The target is beta-hydroxyacyl-ACP dehydratase from Bacteroidales.

Target sequence: MKLTNDMFTIARLDEARHAADIRLNADHLIYRAHFPGQPITPGVCIIKIILELAERFLTTPLRLQQVKNLKFIQPLSPVRHPEATVLFDHLDLTDGTVKLRGSVIHGEIVFTKFSLIARLDAIV

Starting minibinder sequence: EEEDEEEVDYNANNISAKDEDGNTMRVTIPKGVKIDVDKLIQRILERAKKGKYYKKVSKNFYYPPLEDMAEEYGAKLEPV

Computed backbone of the complex, before any changes:
Amino acid sequence: MKLTNDMFTIARLDEARHAADIRLNADHLIYRAHFPGQPITPGVCIIKIILELAERFLTTPLRLQQVKNLKFIQPLSPVRHPEATVLFDHLDLTDGTVKLRGSVIHGEIVFTKFSLIARLDAIV
Amino acid sequence: EEEDEEEVDYNANNISAKDEDGNTMRVTIPKGVKIDVDKLIQRILERAKKGKYYKKVSKNFYYPPLEDMAEEYGAKLEPV
Repeated sequence: MKLTNDMFTIARLDEARHAADIRLNADHLIYRAHFPGQPITPGVCIIKIILELAERFLTTPLRLQQVKNLKFIQPLSPVRHPEATVLFDHLDLTDGTVKLRGSVIHGEIVFTKFSLIARLDAIV
Repeated sequence: EEEDEEEVDYNANNISAKDEDGNTMRVTIPKGVKIDVDKLIQRILERAKKGKYYKKVSKNFYYPPLEDMAEEYGAKLEPV
């Protein structure tokens, strides 16, 4: 499945910094279920957004292998904070394994800090 | 030093979240379990289509949807 252009849109990609400015779709069906009257981005959706952005920067399909460390520091609401930036401190591909480290922020606010391991999903 | 024995097990999945009071809660997922993010999102979508919405878990925990995580992966919420 794909959340890009469905749950969120990319407002700006900065390939030199590996940063993406995104806008959340507050009208997305997921936000009706999670939670009625209090839309909050599900943590698994945050992981998926990170993976899709990493796939865009690396131009290759990825699958999540491990959540080494993932910290949800503040709720990411599409109403309170429709815009956010995903910053990758590490986007390192070695031997089919990709280390994804970074944060989801808006200005001085940190919503999420992440350190994930993914693998290339394209096999010969 | 007891804190050194709390070092992260790099073969496990380590998720934490802050609650409304600023306390850190840990979500523990069994070692060796691979989380299928697409499957979990699809479960959220299916519930939403059927009008079977989530309830906020016990006031303070927003992430991940714990009932789905518990059913799929045996996840547990623990204070740190």

Nothing here is measured in a lab: the structures and the effect of each change are all computed predictions.

## Step 1: Y10P, Y53P

Relative to the starting design, Y10P and Y53P make the predicted interaction stronger, and this variant becomes the baseline. Both sit in binder loops. Y10 has no steady contact, whereas the backbone of P10 hydrogen-bonds to target Q66. P53 keeps the tyrosine's contacts with target A33 and P36 but leaves R32. Proline restricts the backbone and may steady these loops, though neither change is tested alone.

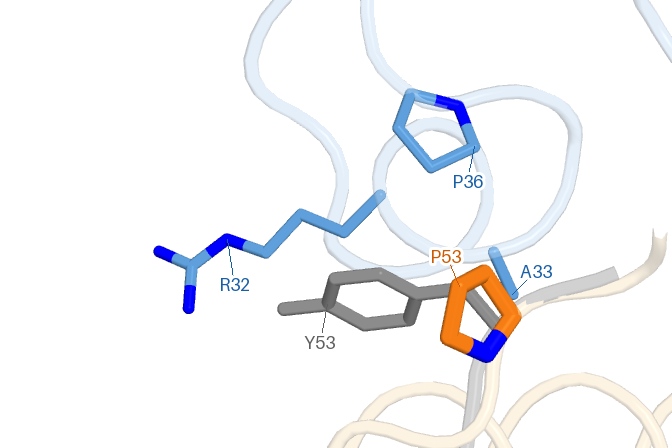
Y53P beside target R32, A33 and P36, with the old side chain gray, the new one orange and target residues blue. Throughout, dashed lines are the polar contacts of just the one model drawn; a bond that most other predictions lack is treated as absent in the text.

## Step 2: A17Y, K18I, Y62F

Computationally, the binder carrying A17Y, K18I and Y62F binds more favorably than the baseline, and all three are kept. In the binder's first strand, Y17 offers target F72 a larger surface than alanine does. I18 retains the backbone bond to target F72 and the contact with I73, and adds K71. In a loop, F62 grazes target G43 and F72, where Y62 has no steady partner. Added hydrophobic packing may explain the joint gain.

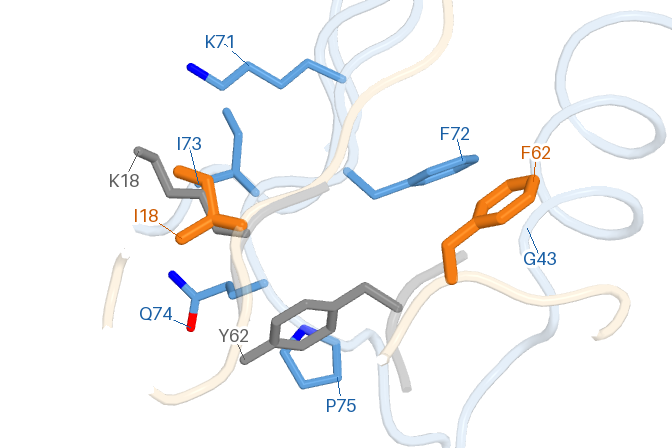
Y62F and K18I with target G43 and K71 through P75.

## Step 3: K56P

If the binder acquires K56P, the complex is expected to be about as stable as before, so the baseline stands. This loop residue still rests on target F35 but loses Q38, which binder F61 picks up. The lysine side chain appears dispensable.

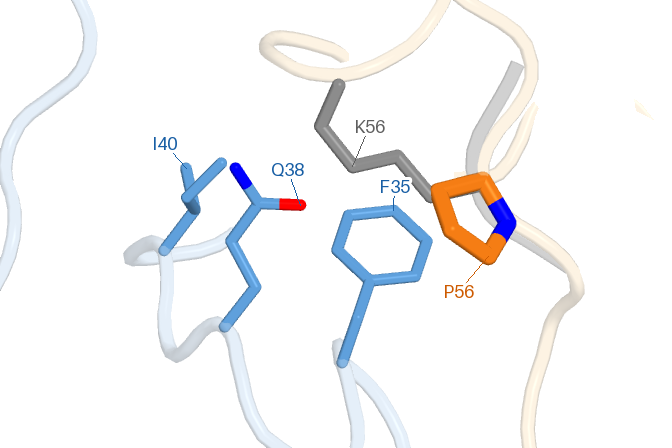
K56P near target F35, Q38 and I40.

## Step 4: D38Q

D38Q leaves the predicted interaction neither stronger nor weaker, and is not kept. In the binder's second helix, a salt bridge to target K48 gives way to a hydrogen bond with the backbone of target M1, which binder L45 now touches too. The new contacts may offset the lost charge pair.

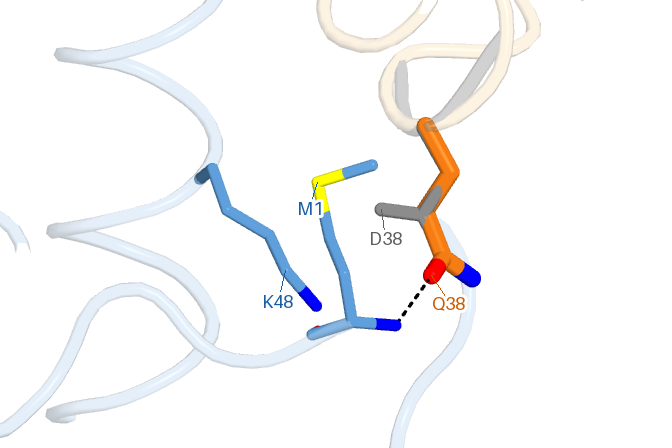
D38Q with target M1 and K48.

## Step 5: D9N, N14I, K56N

In the model, the binder with D9N, N14I and K56N binds less favorably than the baseline and is set aside. In the strand, I14 preserves backbone pairing with target V67 and L70, but its nonpolar side chain cannot replace asparagine's hydrogen bond to the backbone of target K68. In the loops, N9 loses a backbone bond to target Q66, and N56 loses target Q38. New backbone bonds from binder F62 and Y63 apparently do not compensate.

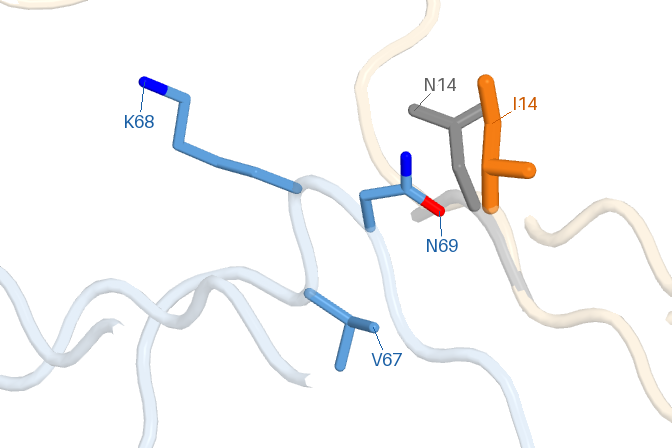
N14I beside target V67, K68 and N69.

## Step 6: N14L, Q42M, P64F

With N14L, Q42M and P64F, the complex is predicted to be less stable, and the baseline stays. In the third helix, F64 extends proline's contacts with target G43 and V44 to I47 and F72. In the second, M42 touches target M1 as glutamine does. L14 gains target N69 but loses the bond to the K68 backbone. That loss, shared with step 5, may outweigh the extra packing.

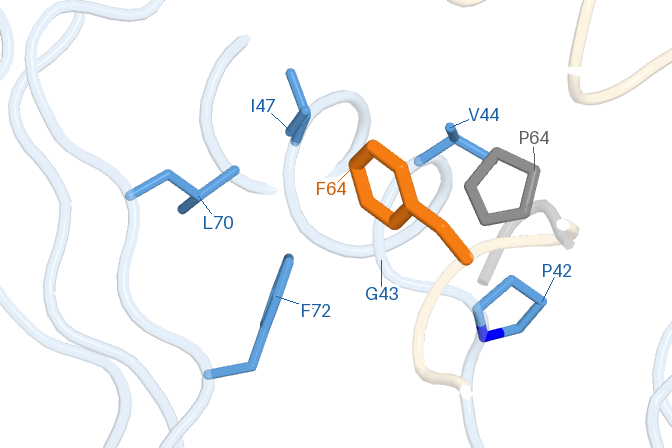
P64F among target G43, V44, I47 and F72.

## Step 7: I18V, K34S, P53D

Relative to the baseline, I18V, K34S and P53D weaken the modelled interaction and are dropped. The shorter V18 still reaches target I73 but not K71. D53 keeps target P36 and loses A33, while loop position 34 only brushes target Q65 either way. Binder L45 and K56 also lose contacts. Reduced packing is a plausible cause, but it cannot be assigned to one change.

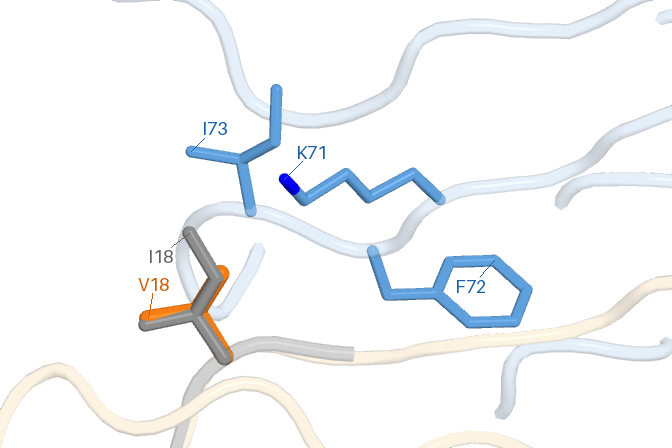
I18V next to target K71, F72 and I73.

## Step 8: E5K, F61M

Computationally, the binder carrying E5K and F61M binds comparably to the baseline, which is retained. Reversing the charge in the first helix removes salt bridges to target K68 and K99. In a loop, M61 gives up the ring's contacts with target I40 and P75 and only skims F35. The contacts do not explain why these losses are tolerated.

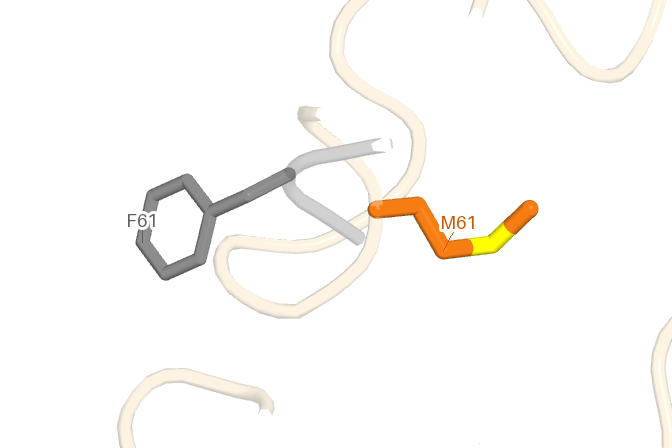
F61M, with the old binder laid onto the new pose and no target residue close enough to draw.

## Step 9: P64T

Should the binder take on P64T, the complex is expected to be as stable as before, so proline stays. P64 sits against target G43 and V44, whereas T64 makes only glancing contact with these and H34. Neighboring binder P65 gains contact with target H34, perhaps balancing the looser fit.

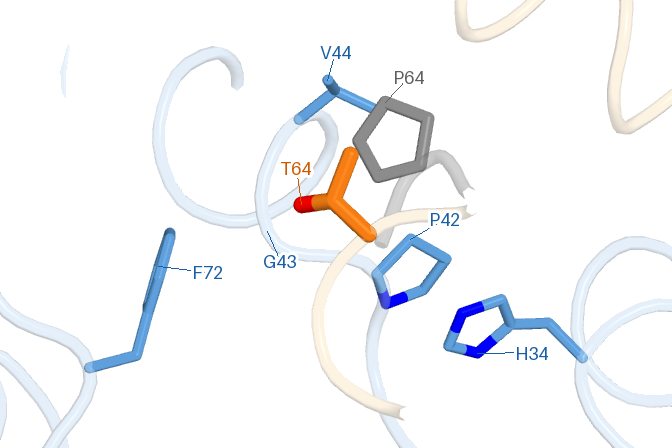
P64T near target H34, G43 and V44.

## Step 10: S16T, Y54F

S16T and Y54F make the predicted interaction weaker, and neither is adopted. Strand residue T16 keeps its backbone bonds to target L70 and F72. Loop residue F54 keeps its backbone bond to target A33 and its packing against A33 and F35. Only the contact between binder V8 and target K68 disappears, which says little about whether the added methyl or the missing hydroxyl is responsible.

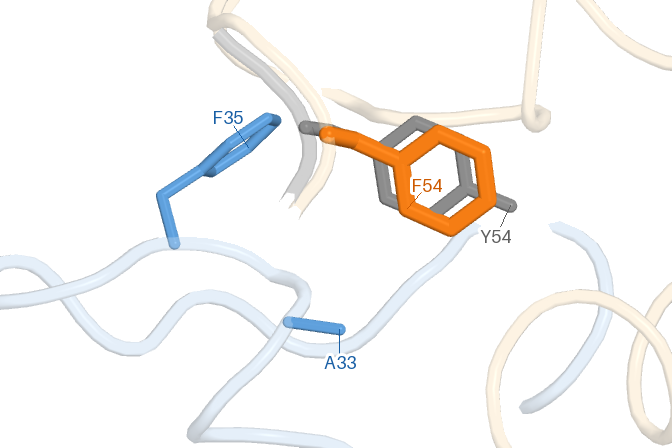
Y54F beside target A33 and F35.

## Step 11: P10Q, N14E

The binder with P10Q and N14E is computed to bind less favorably, leaving the baseline in place. Position 10 grazes target Q66 either way. E14 keeps the strand pairing but loses the bond to the backbone of target K68, possibly because glutamate lacks asparagine's side-chain hydrogen-bond donor. Nearby, binder V8 and D9 lose their contacts with target K68 and Q66, respectively.

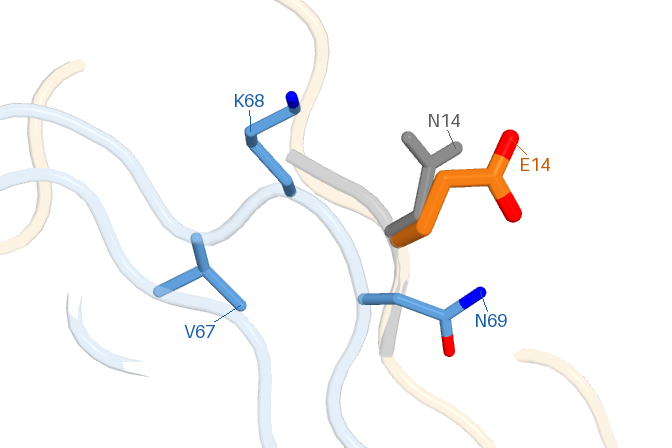
N14E with target V67, K68 and N69.

## Step 12: P10E, S16T, Y54F

Given P10E, S16T and Y54F, the complex is expected to be less stable, and the variant is discarded. E10, like proline, only brushes target Q66, and positions 16 and 54 hold their contacts. Binder V8 again loses target K68, and binder K56 loses target Q38. The repeat of step 10 casts suspicion on S16T and Y54F without separating them.

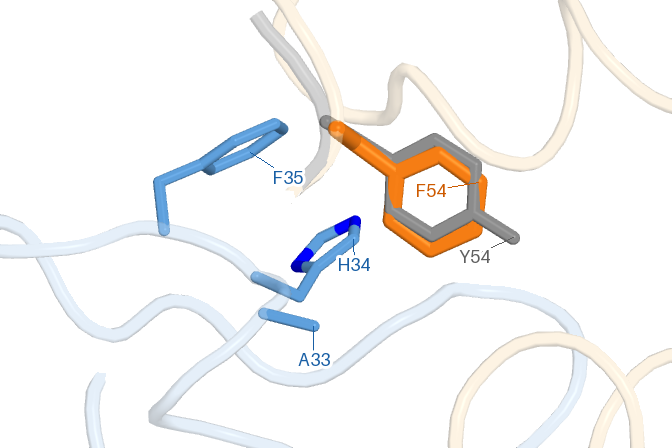
Y54F with target A33, H34 and F35.

## Step 13: P65E

Relative to the baseline, P65E makes the predicted interaction stronger, and it is carried forward. P65, in the third helix, has no steady contact. E65 hydrogen-bonds to target H34 and the backbone of G43, and lies against H34, P42 and V44. Target G43 begins a helix, where free backbone NH groups often welcome a carboxylate, so glutamate plausibly suits this site. Contacts also shift around binder V8 to N13, and binder V37 loses target K48.

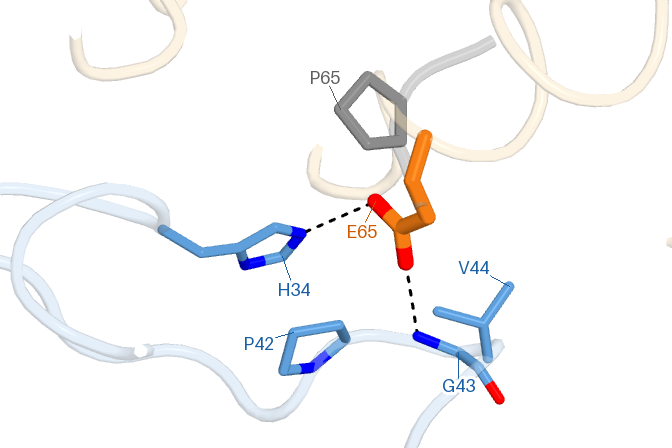
P65E among target H34, P42, G43 and V44.

## Step 14: V37M

In the model, the binder carrying V37M binds comparably to the new baseline, so valine remains. From the second helix, methionine keeps target V44 and I47 and also reaches L64. Meanwhile binder I15 loses target L70 and binder F62 loses target F35, which may cancel any benefit of the longer side chain.

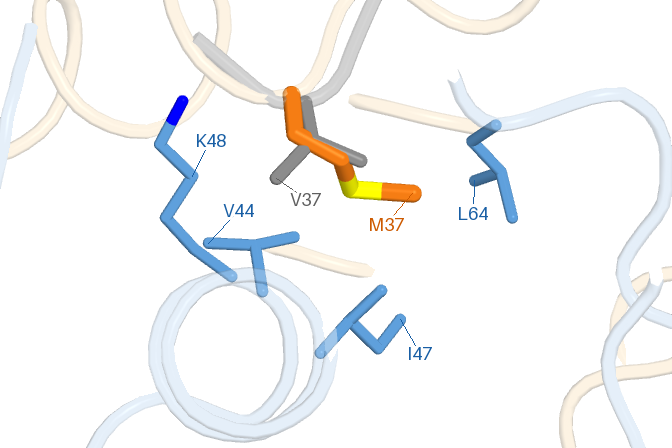
V37M near target V44, I47, K48 and L64.

## Step 15: I18S, A48L, K56V

If the binder acquires I18S, A48L and K56V, the complex is predicted to be far less stable, and none is kept. In the second helix, L48 reaches beyond target L29 to R32 and A33. V56 loses the hydrogen bond to target Q38. S18 keeps its partners but offers less nonpolar surface, and binder S16 loses one bond to the target L70 backbone. Crowding at binder position 48 or poorer packing at 18 could each contribute.

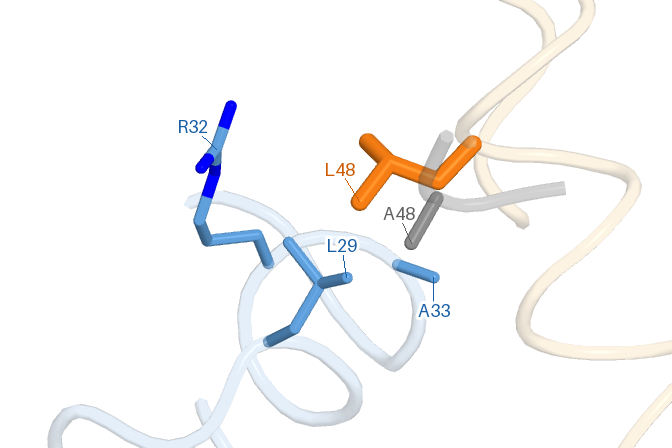
A48L beside target L29, R32 and A33.

## Step 16: K56Y

K56Y makes the modelled interaction neither stronger nor weaker, and the baseline is unchanged. Tyrosine does both of lysine's jobs in this loop, lying against target F35 and hydrogen-bonding to Q38, although binder F62 loses target F35. As in step 3, a positive charge seems unnecessary here.

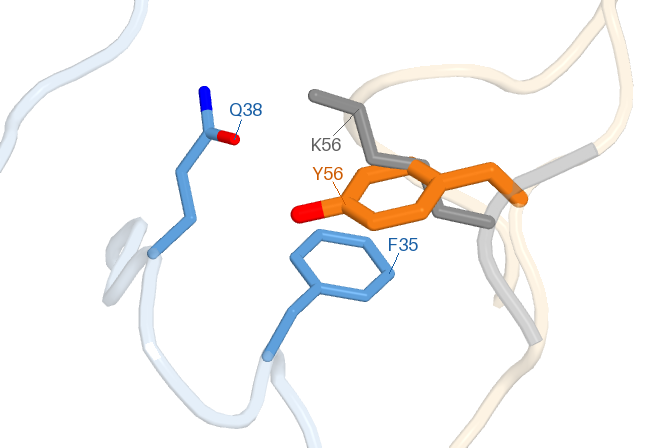
K56Y with target F35 and Q38.

## Step 17: I18L, E65N

Computationally, the binder with I18L and E65N binds far less favorably than the baseline and is rejected. The shorter, neutral N65 retains target P42 and the bond to the G43 backbone, but loses H34 and V44. L18, branched differently from isoleucine, loses target I73. Binder S16 and F62 each lose a hydrogen bond as well. Both sites deteriorate, so either change may drive the drop.

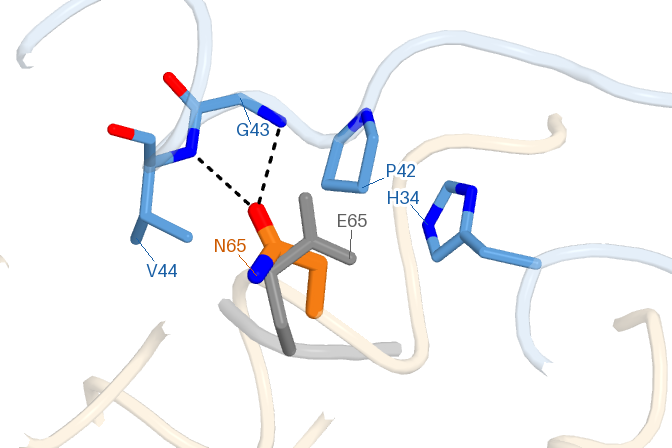
E65N near target H34, P42, G43 and V44.

## Step 18: N13Y, Y63A

With N13Y and Y63A, the complex is expected to be much less stable, so both are dropped. In the strand, Y13 still touches target V67 but loses the hydrogen bond to its backbone and the contact with Q66. Binder P10 and A12 also let go of target Q66, though A12 now pairs with target V67. In the loop, A63 loses the ring's packing against target G43 and F72. Either set of losses could matter.

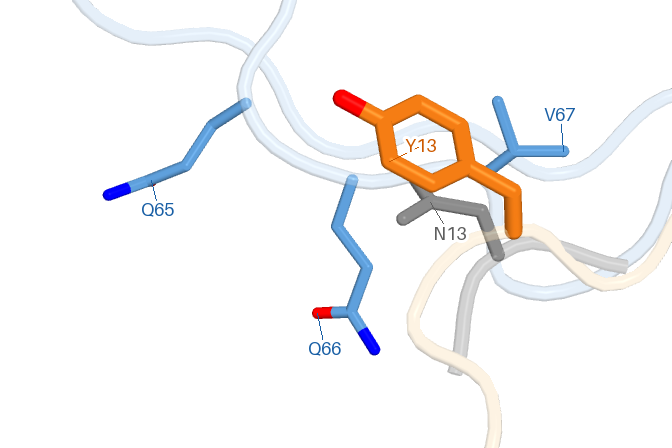
N13Y beside target Q65, Q66 and V67.

## Step 19: I18F

Relative to the baseline, I18F weakens the predicted interaction, and isoleucine stays. F18 keeps the backbone bond to target F72 and the contact with I73, and adds K71. However, binder S16 loses a bond to the target L70 backbone, and binder F62 loses target F35. The bulky ring may gain its contact at the expense of the surrounding fit.

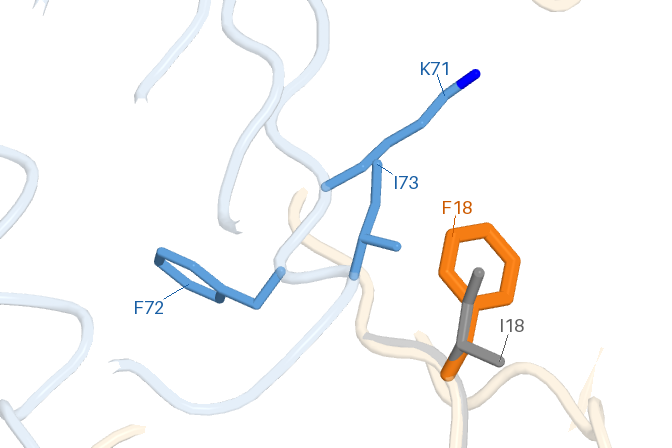
I18F next to target K71, F72 and I73.

## What the target wants

The best design is the baseline from step 13, carrying Y10P, A17Y, K18I, Y53P, Y62F and P65E. It is predicted to bind far better than the start, and its interface is modelled with confidence.

Final sequence: EEEDEEEVDPNANNISYIDEDGNTMRVTIPKGVKIDVDKLIQRILERAKKGKPYKKVSKNFFYPELEDMAEEYGAKLEPV

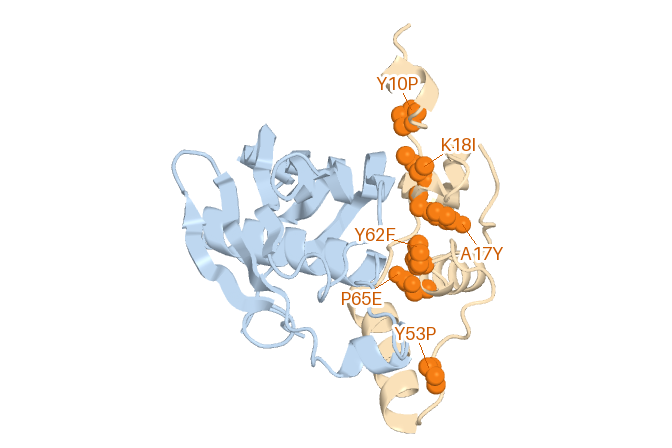
The whole final complex, with the target pale blue, the binder pale orange and side chains that differ from the start as orange spheres.

The predictions favor a binder strand, positions 13 to 18, whose backbone pairs with target V67, L70 and F72. Asparagines at 13 and 14 add hydrogen bonds to the target backbone, and every variant replacing either fares worse, though always alongside other changes. Binder I15 and Y17 cover target F72, and isoleucine is the preferred residue at 18, against target I73.

In the second helix, the favored design sets nonpolar V37, L40, I41, I44 and L45 against the target surface around I30 and V44, with a small alanine at 48. Its loops hold prolines at 10 and 53 and aromatic rings at 54, 62 and 63. The clearest single gain is glutamate at 65, which links target H34 and the G43 backbone.

Binder positions 37, 38, 56 and 64 tolerate the single changes tried, without benefit. The predictions argue against phenylalanine at 18 and the pairing of S16T with Y54F. From combined changes only, they also caution against enlarging A48, stripping the ring from Y63 or replacing E65 with asparagine. Extra contacts alone do not ensure better predicted binding, especially when existing hydrogen bonds are lost.